The target is a YhcH/YjgK/YiaL family protein from Aeromonas sp. RU39B.

Target sequence: MVIGYLDDIESSLLPTRLQALLADDFFSHQHLLSLADGKYEVHQDQVFVLISSPSTKAGDECRSEFHEHYIDIQILLSGEEMIGCGPLVATEHGVTPTHPDLFFTDEPALTQHLSLRAGMFASFYPRELHRPLCQVNAPMPIKKAVVKIHRQWLAAADHQL

Starting binder: MKIKAYPAEPTYKLNGVSLAAIRNENGEIFDVLLNLGEAIPGLSVEVYPDEDDPDLFVVTIDKDGEETTFLADFDELLEIAEKLAEYRKNQ

Here is the predicted structure of the unmutated complex.
């Protein structure tokens, strides 16, 4: 789990390949904010971005989730969001997904929170538990980008010099 | 960087509930965005494409901790969005 700002990727402890990915002008805060909601394929199903405009809700109505194969980089573009976090990992492998590579679990319980402001991001590696869409003060509309990176794409980076 | 963009096409919006289609280059719907807008207490809805049938979507509704999962086509998703908008109105 890494937290940072899109405007200062170099200060993040993200893997070098992920820093290089996010440094592209496509991932600027202003550009992502200007995009319509939808799906944006950077490297087909290996690296893509989901842009959406959900609303936050009370933390006790939000669900803890994890992924088996993808790294999430959750970027807040506008509004306020809390994300429930660990550092905790899922104790069981996902068997029945609610969505492709999305698994909900109530255990272990998350007791920490990240408070995101616009332009901030948080990374969640495979099996890292997170509870997104929690309200800061009150329910509100937000805009967010979720960058999905397949773990195999990240591992393949060793051939770049 | 070469980006393939699939922007969502709004098809329904009422009482904060919205449904949008994401179409491929052939005009076929391959994903959807269902957004409740303002939260409905005790209710969550997830929708994603069925792995086996490209015309179907998996719908998961959690109501007060009771989870139901079923398949729906896009016209049925429109009906679900209408029912969710009506449910909010009656809260």
């Amino acid at each position: 789990m890494v937290i940072g700002y899109l405007d200062d990727i170099e200060s993040s402890l993200l893997p070098t390949r992920l820093q290089a990915l996010l440094a592209d002008d496509f991932f600027s805060h202003q550009h992502l904010l200007s995009l319509a909601d939808g799906k944006y394929e950077v490297h087909q199903d290996q690296v893509f971005v989901l842009i959406s405009s959900p609303s936050t809700k009370a933390g006790d109505e939000c669900r803890s989730e994890f992924h088996e194969h993808y790294i999430d980089i959750q970027i807040l573009l506008s509004g306020e969001e809390m994300i429930g976090c660990g550092p905790l990992v899922a104790t069981e492998h996902g068997v029945t997904p609610t969505h492709p590579d999305l698994f909900f679990t109530d255990e272990p319980a998350l007791t920490q929170h990240l408070s995101l402001r616009a332009g901030m991001f948080a990374s969640f590696y495979p099996r890292e538990l997170h509870r997104p869409l929690c309200q800061v003060n009150a329910p509100m509309p937000i805009k967010k980008a979720v960058v999905k990176i397949h773990r195999q794409w990240l591992a393949a980076a060793d051939h770049q010099l | 960087m070469k980006i393939k963009a699939y922007p969502a096409e709004p098809t329904y919006k009422l009482n904060g509930v919205s449904l949008a289609a994401i179409r491929n280059e052939n005009g076929e719907i391959f994903d959807v965005l269902l957004n409740l807008g303002e939260a409905i207490p005790g209710l969550s809805v997830e929708v994603y494409p069925d792995e086996d049938d490209p015309d179907l979507f998996v719908v998961t509704i959690d109501k007060d901790g009771e989870e139901t999962t079923f398949l729906a086509d896009f016209d049925e998703l429109l009906e679900i969005a209408e029912k969710l908008a009506e449910y909010r109105k009656n809260q």

All structures and changes in binding described here come from computation, not from experiment.

The first mutant, K4→R/L33→R, is predicted to leave binding about the same. Binder position 4 keeps its backbone hydrogen bond with target E41, which does not require a particular side chain. R33 trades packing on target D37 for a hydrogen bond to the backbone of target I51. Binder A8 and N35 gain contacts with D37, while binder E67 loses its salt bridge to target R63. The starting design remains the current lead.

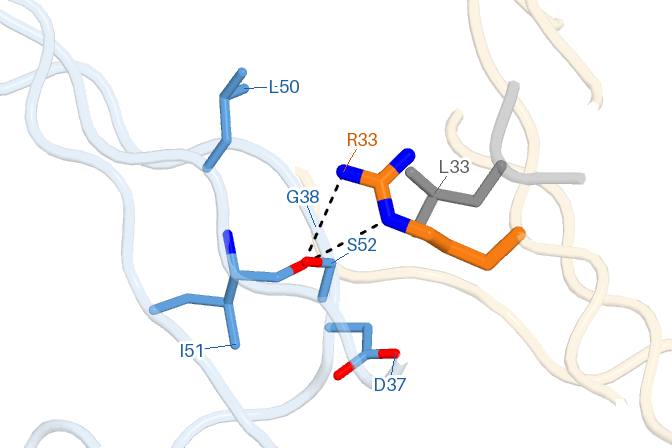
Binder L33→R near target D37, G38 and I51, with the old side chain gray, the new one orange and target residues blue. In every panel, a dashed line is a polar contact in that particular model; the description keeps to bonds found in a majority of the models.

K4→Q/A39→E is predicted to weaken binding. Q4 preserves the backbone bond with target E41. The binder's loop residue A39 rests against target K57, whereas E39 lies near target E61. Repulsion between these acids is a plausible cause, although losing the charge of K4 may contribute.

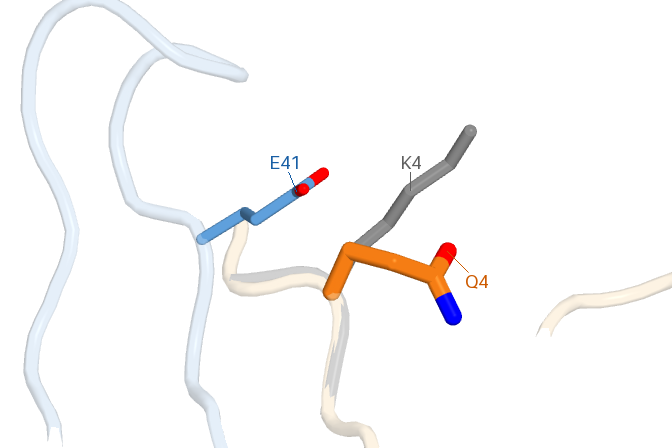
Binder K4→Q beside target E41.

K4→Q/Y6→K/G42→S is predicted to impair binding severely, and the mutant has no reliably modelled placement. In the current lead, binder Y6 pairs its backbone with target K39 and lies across K39 and E41. Lysine would replace that broad ring with a positive charge beside K39, but its effect cannot be separated from the other changes.

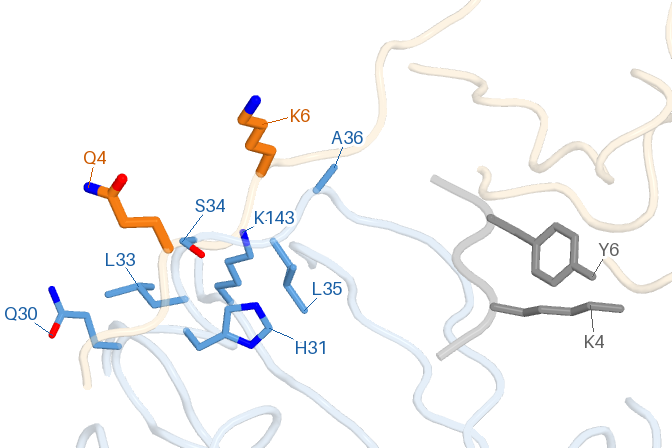
Binder Y6→K and K4→Q laid onto the earlier design's pose, with target residues including L35, A36 and K143.

K2→R/I3→D/G42→N is predicted to weaken binding greatly, again leaving the pose uncertain. Binder K2 and G42 only graze the target, but I3 sits against target F26, Y40 and V42. Putting a carboxylate on this hydrophobic patch is the likeliest problem.

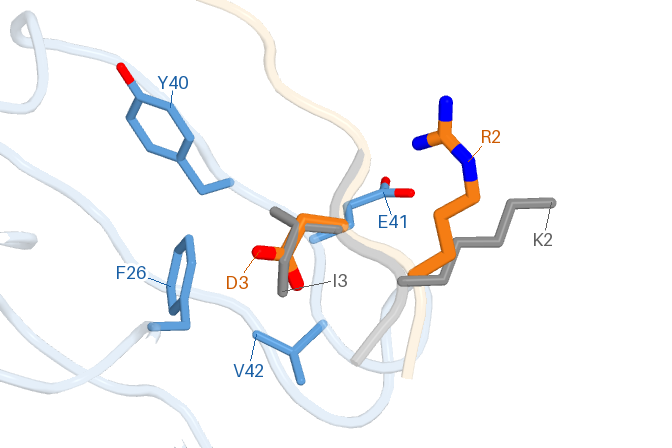
Binder I3→D and K2→R with target F26, Y40, E41 and V42.

A8→V/G42→S is predicted to impair binding sharply. V8 retains the backbone bond with target D37 and adds packing on D37 and G38. However, binder I22 leaves target G38, binder G37 loses its backbone bond to target S55, and S42 makes no lasting contact. The bulkier valine may displace its neighbours, or serine may reshape its loop.

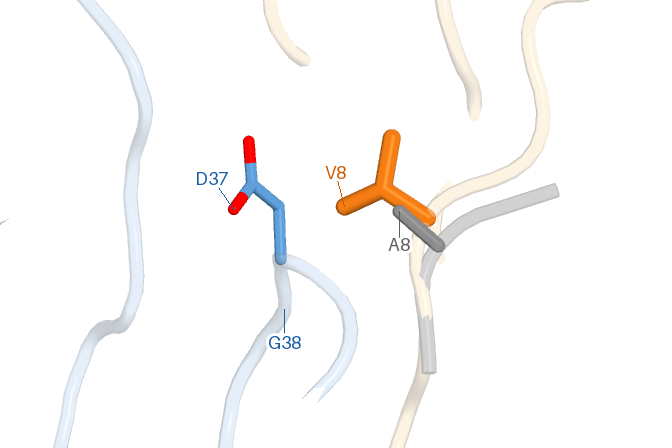
Binder A8→V beside target D37 and G38.

M1→V/A8→W/D62→N is predicted to weaken binding drastically, with no dependable pose. In the current lead, M1 reaches target D24, F27 and V42, while D62 has no persistent partner. Valine may be too short to stand in for methionine, and tryptophan may crowd the backbone pairing of binder position 8 with target D37.

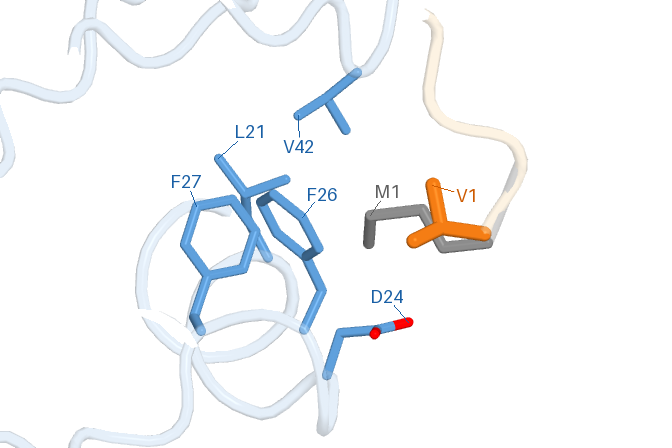
Binder M1→V with target L21, D24, F26, F27 and V42.

Y6→Q/A39→T is predicted to impair binding heavily. Q6 keeps its contacts with target K39 but exchanges ring packing on target E41 for a hydrogen bond. T39 lies against target P139 instead of K57, and binder K4, I22 and F30 gain packing. These additions may not make up for the lost aromatic surface, though the loop change could also be responsible.

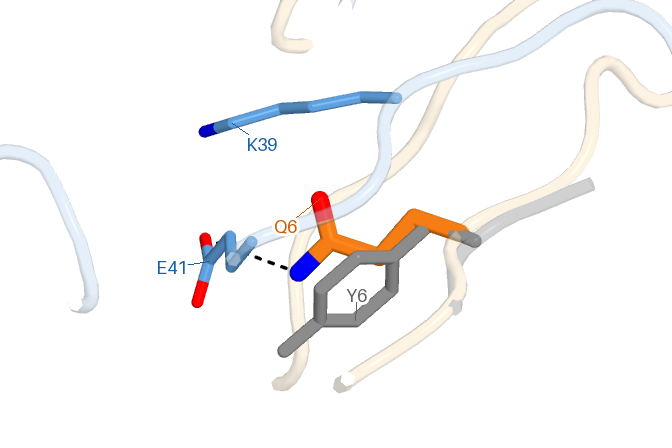
Binder Y6→Q beside target K39 and E41.

N35→Q/E46→Y is predicted to strengthen binding. Both changes lie on binder strands. The longer Q35 keeps the hydrogen bond to the backbone of target S53, packs on that residue and also bonds to target D37. Y46 settles against target F104, which glutamate only brushed, and an aromatic ring should suit that partner better. Binder L36 and S44 add hydrogen bonds to target S55 and K57, respectively. Either change may account for the gain, and both carry forward in the current lead.

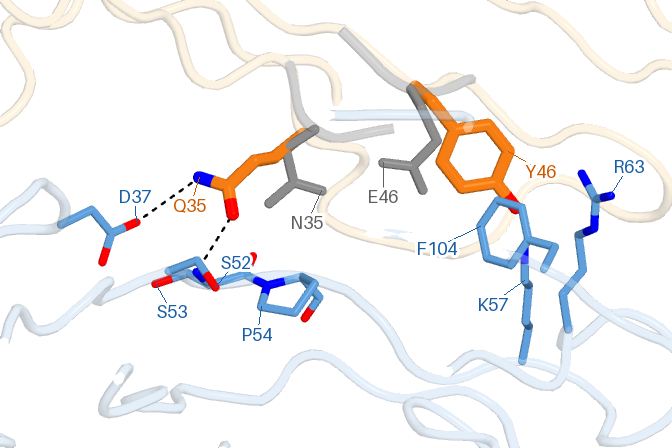
Binder N35→Q and E46→Y with target residues including D37, S53, K57 and F104.

M1→A/A5→S/E38→F is predicted to weaken binding. Alanine gives up the packing of M1 on target D24 and V42, while S5 still rests on target Y40. Binder positions 38 and 36 lose backbone bonds to target S55, and binder A39 gains packing on target P139. The cost could come from the N-terminus, the loop or both.

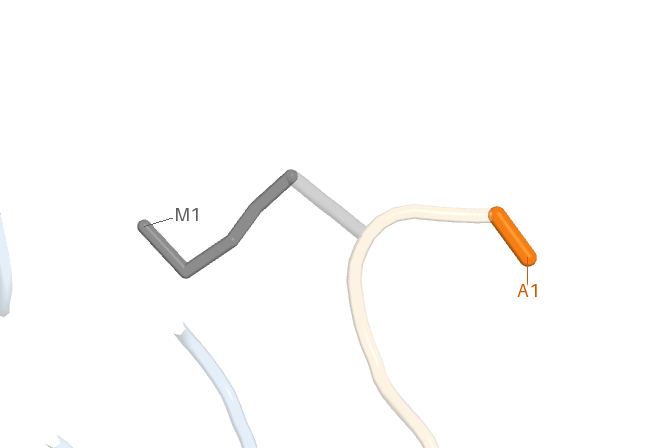
Binder M1→A, with the old binder laid onto the new pose.

T11→V/G42→K is predicted to have little effect on binding and is not kept. Binder position 11 has no regular target contact either way. In the current lead, G42 bonds to target E61 through its backbone, and lysine does the same, so this bond does not need glycine.

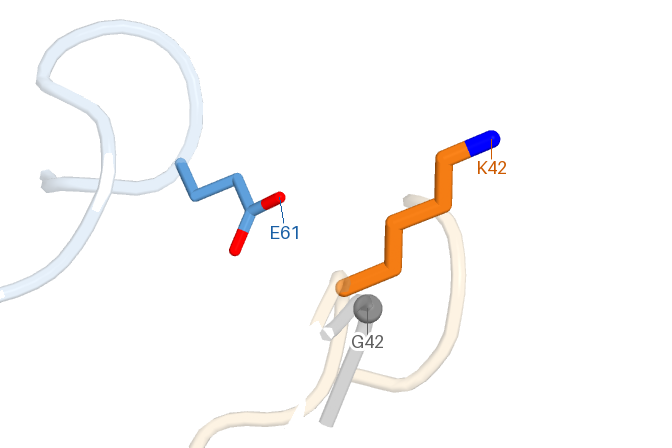
Binder G42→K beside target E61.

G37→K/G42→K/L43→I is predicted to improve binding. Binder G37 offers only a backbone bond to target S55, whereas K37 forms a salt bridge with target D37 and packs on S53. K42 keeps the bond to target E61, and I43, like leucine, only skims target K57. Binder I22 loses its packing on target G38, and binder L36 loses a bond to S55. The new charge pair is the most plausible source of the gain, though K37 is not tested alone. This mutant becomes the current lead.

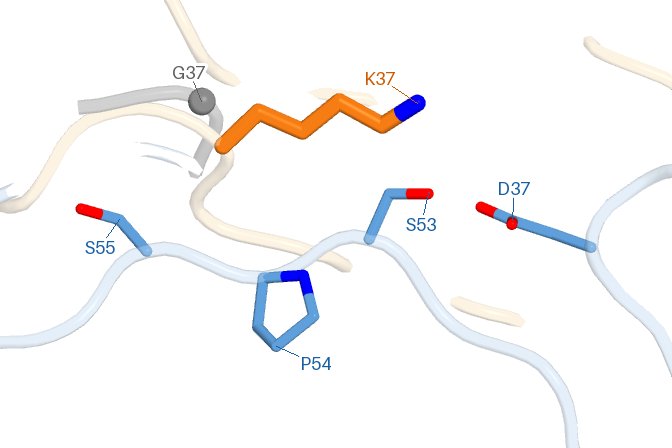
Binder G37→K with target D37, S53, P54 and S55.

With E38→R/D62→E, predicted binding is essentially unchanged. Binder position 38 has only marginal contact with target S55 in either charge state. Binder D62 now forms a salt bridge with target R63, and glutamate preserves it. Neither change is adopted.

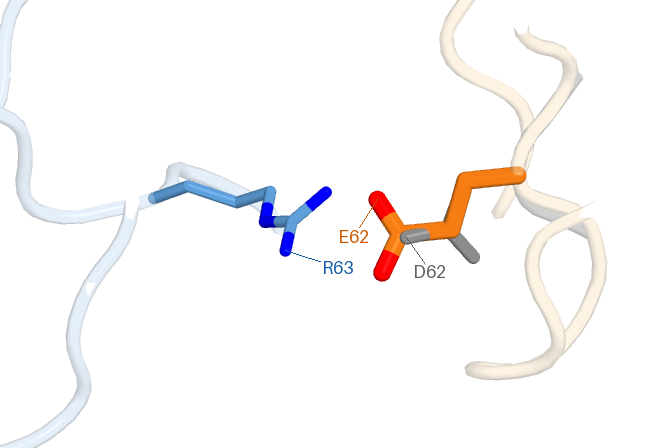
Binder D62→E beside target R63.

L36→I/I43→E/V47→T is predicted to weaken binding substantially. In the current lead, L36 pairs backbone to backbone with target S55, but I36 hardly reaches it. Binder A39 and K42 also lose their backbone bonds to target S55 and E61. Positions 43 and 47 remain at the fringe of the interface, so their more polar side chains, or the branching of I36, may act by distorting the binder's loop.

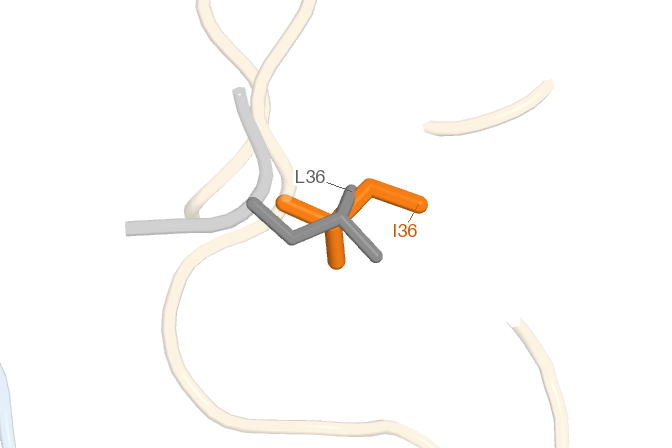
Binder L36→I in close-up.

Binding is predicted to hold steady with E51→K/D75→E, so the current lead stays. Neither the loop position nor the helix position is in sustained contact with the target. The salt bridge from binder D62 to target R63 disappears without an evident cost.

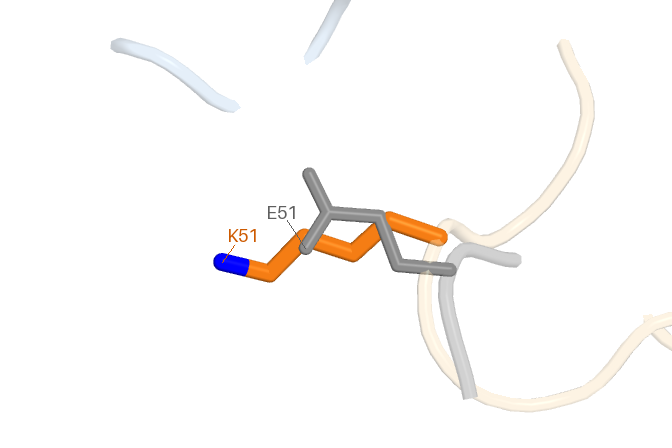
Binder E51→K in close-up.

T11→V/D62→E is also predicted to make little difference to binding and is set aside. V11 finds no stable partner, and E62 this time only grazes target R63. This again suggests that the salt bridge at binder position 62 is dispensable.

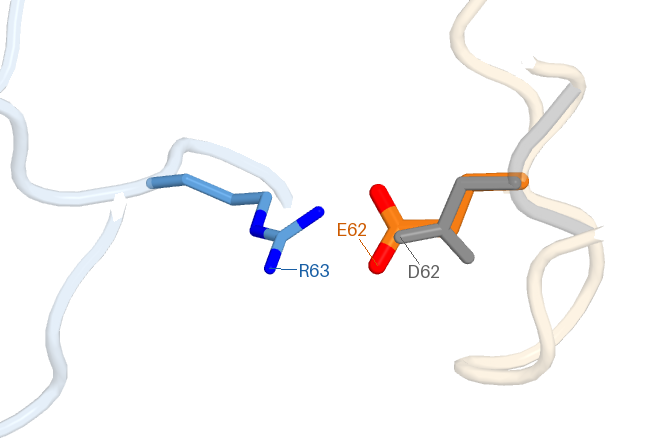
Binder D62→E near target R63.

For E38→R/L71→K, the prediction is binding on a par with the current lead, which is retained. R38 stays in faint contact with target S55, and binder strand position 71 does not engage the target as either residue. Added positive charge appears to bring nothing where it has no partner.

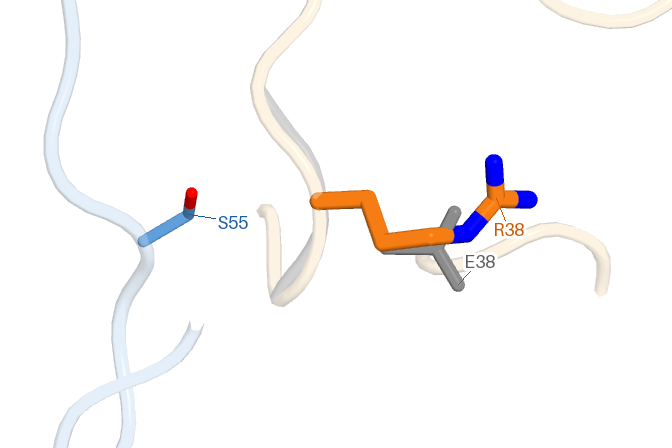
Binder E38→R near target S55.

K4→E/L33→I is predicted to impair binding. E4 keeps the backbone bond with target E41 but places its own negative charge close to that acid. I33 packs on target D37 as leucine does. Binder I22 regains target G38, while binder A39 loses its bond to target S55. Repulsion at position 4 is a reasonable explanation, consistent with arginine being tolerated there.

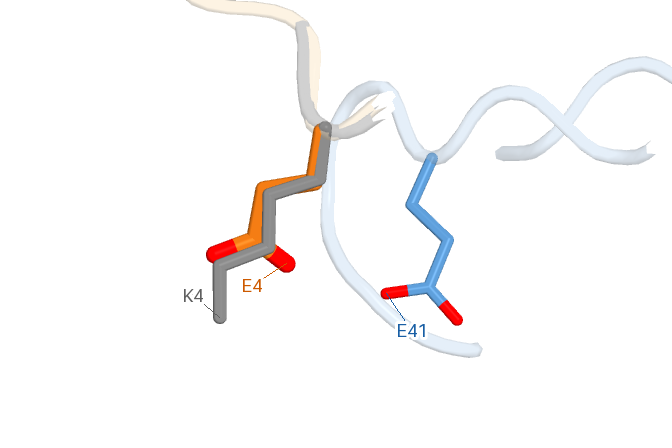
Binder K4→E beside target E41.

The best design carries N35→Q/G37→K/G42→K/L43→I/E46→Y. It is predicted to bind far more strongly than the starting design, and its interface is modelled with confidence.

Final binder: MKIKAYPAEPTYKLNGVSLAAIRNENGEIFDVLLQLKEAIPKISVYVYPDEDDPDLFVVTIDKDGEETTFLADFDELLEIAEKLAEYRKNQ

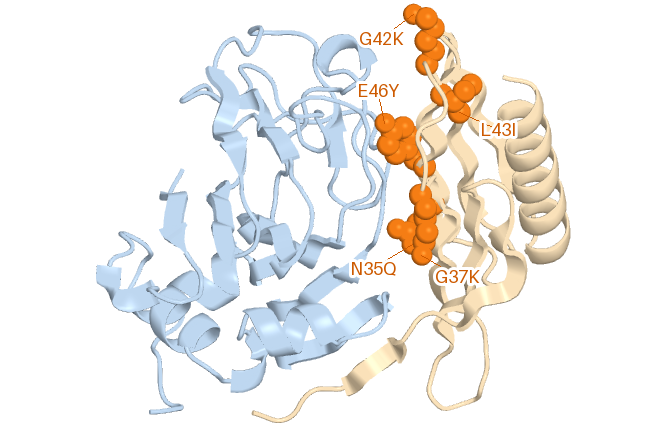
The whole final complex, with the target pale blue, the binder pale orange and side chains that differ from the start as orange spheres.

The predictions favor a binder whose residues 4, 6 and 8 pair through their backbones with target E41, K39 and D37. Along this stretch they favor lysine or arginine at 4, tyrosine at 6 and a small residue at 8. Binder M1, I3 and A5 should stay nonpolar to cover the patch formed by target F26, Y40 and V42. Further along, the favored design has glutamine at 35 and lysine at 37 to engage target D37 and S53, tyrosine at 46 against target F104, and tyrosine at 48 against target T98, H99 and P100. It also keeps backbone bonds from binder 36 and 39 to target S55 and from binder 42 to target E61. Acids at binder 62 and 67 meet target R63, though neither salt bridge appears essential.

The predictions argue against acids near target E41, E61 or the hydrophobic patch, a shorter side chain at binder position 1, more bulk at 8, loss of the ring at 6, and changes that disturb the loop between 36 and 43. Because every mutant combines changes, these preferences for individual positions remain inferences.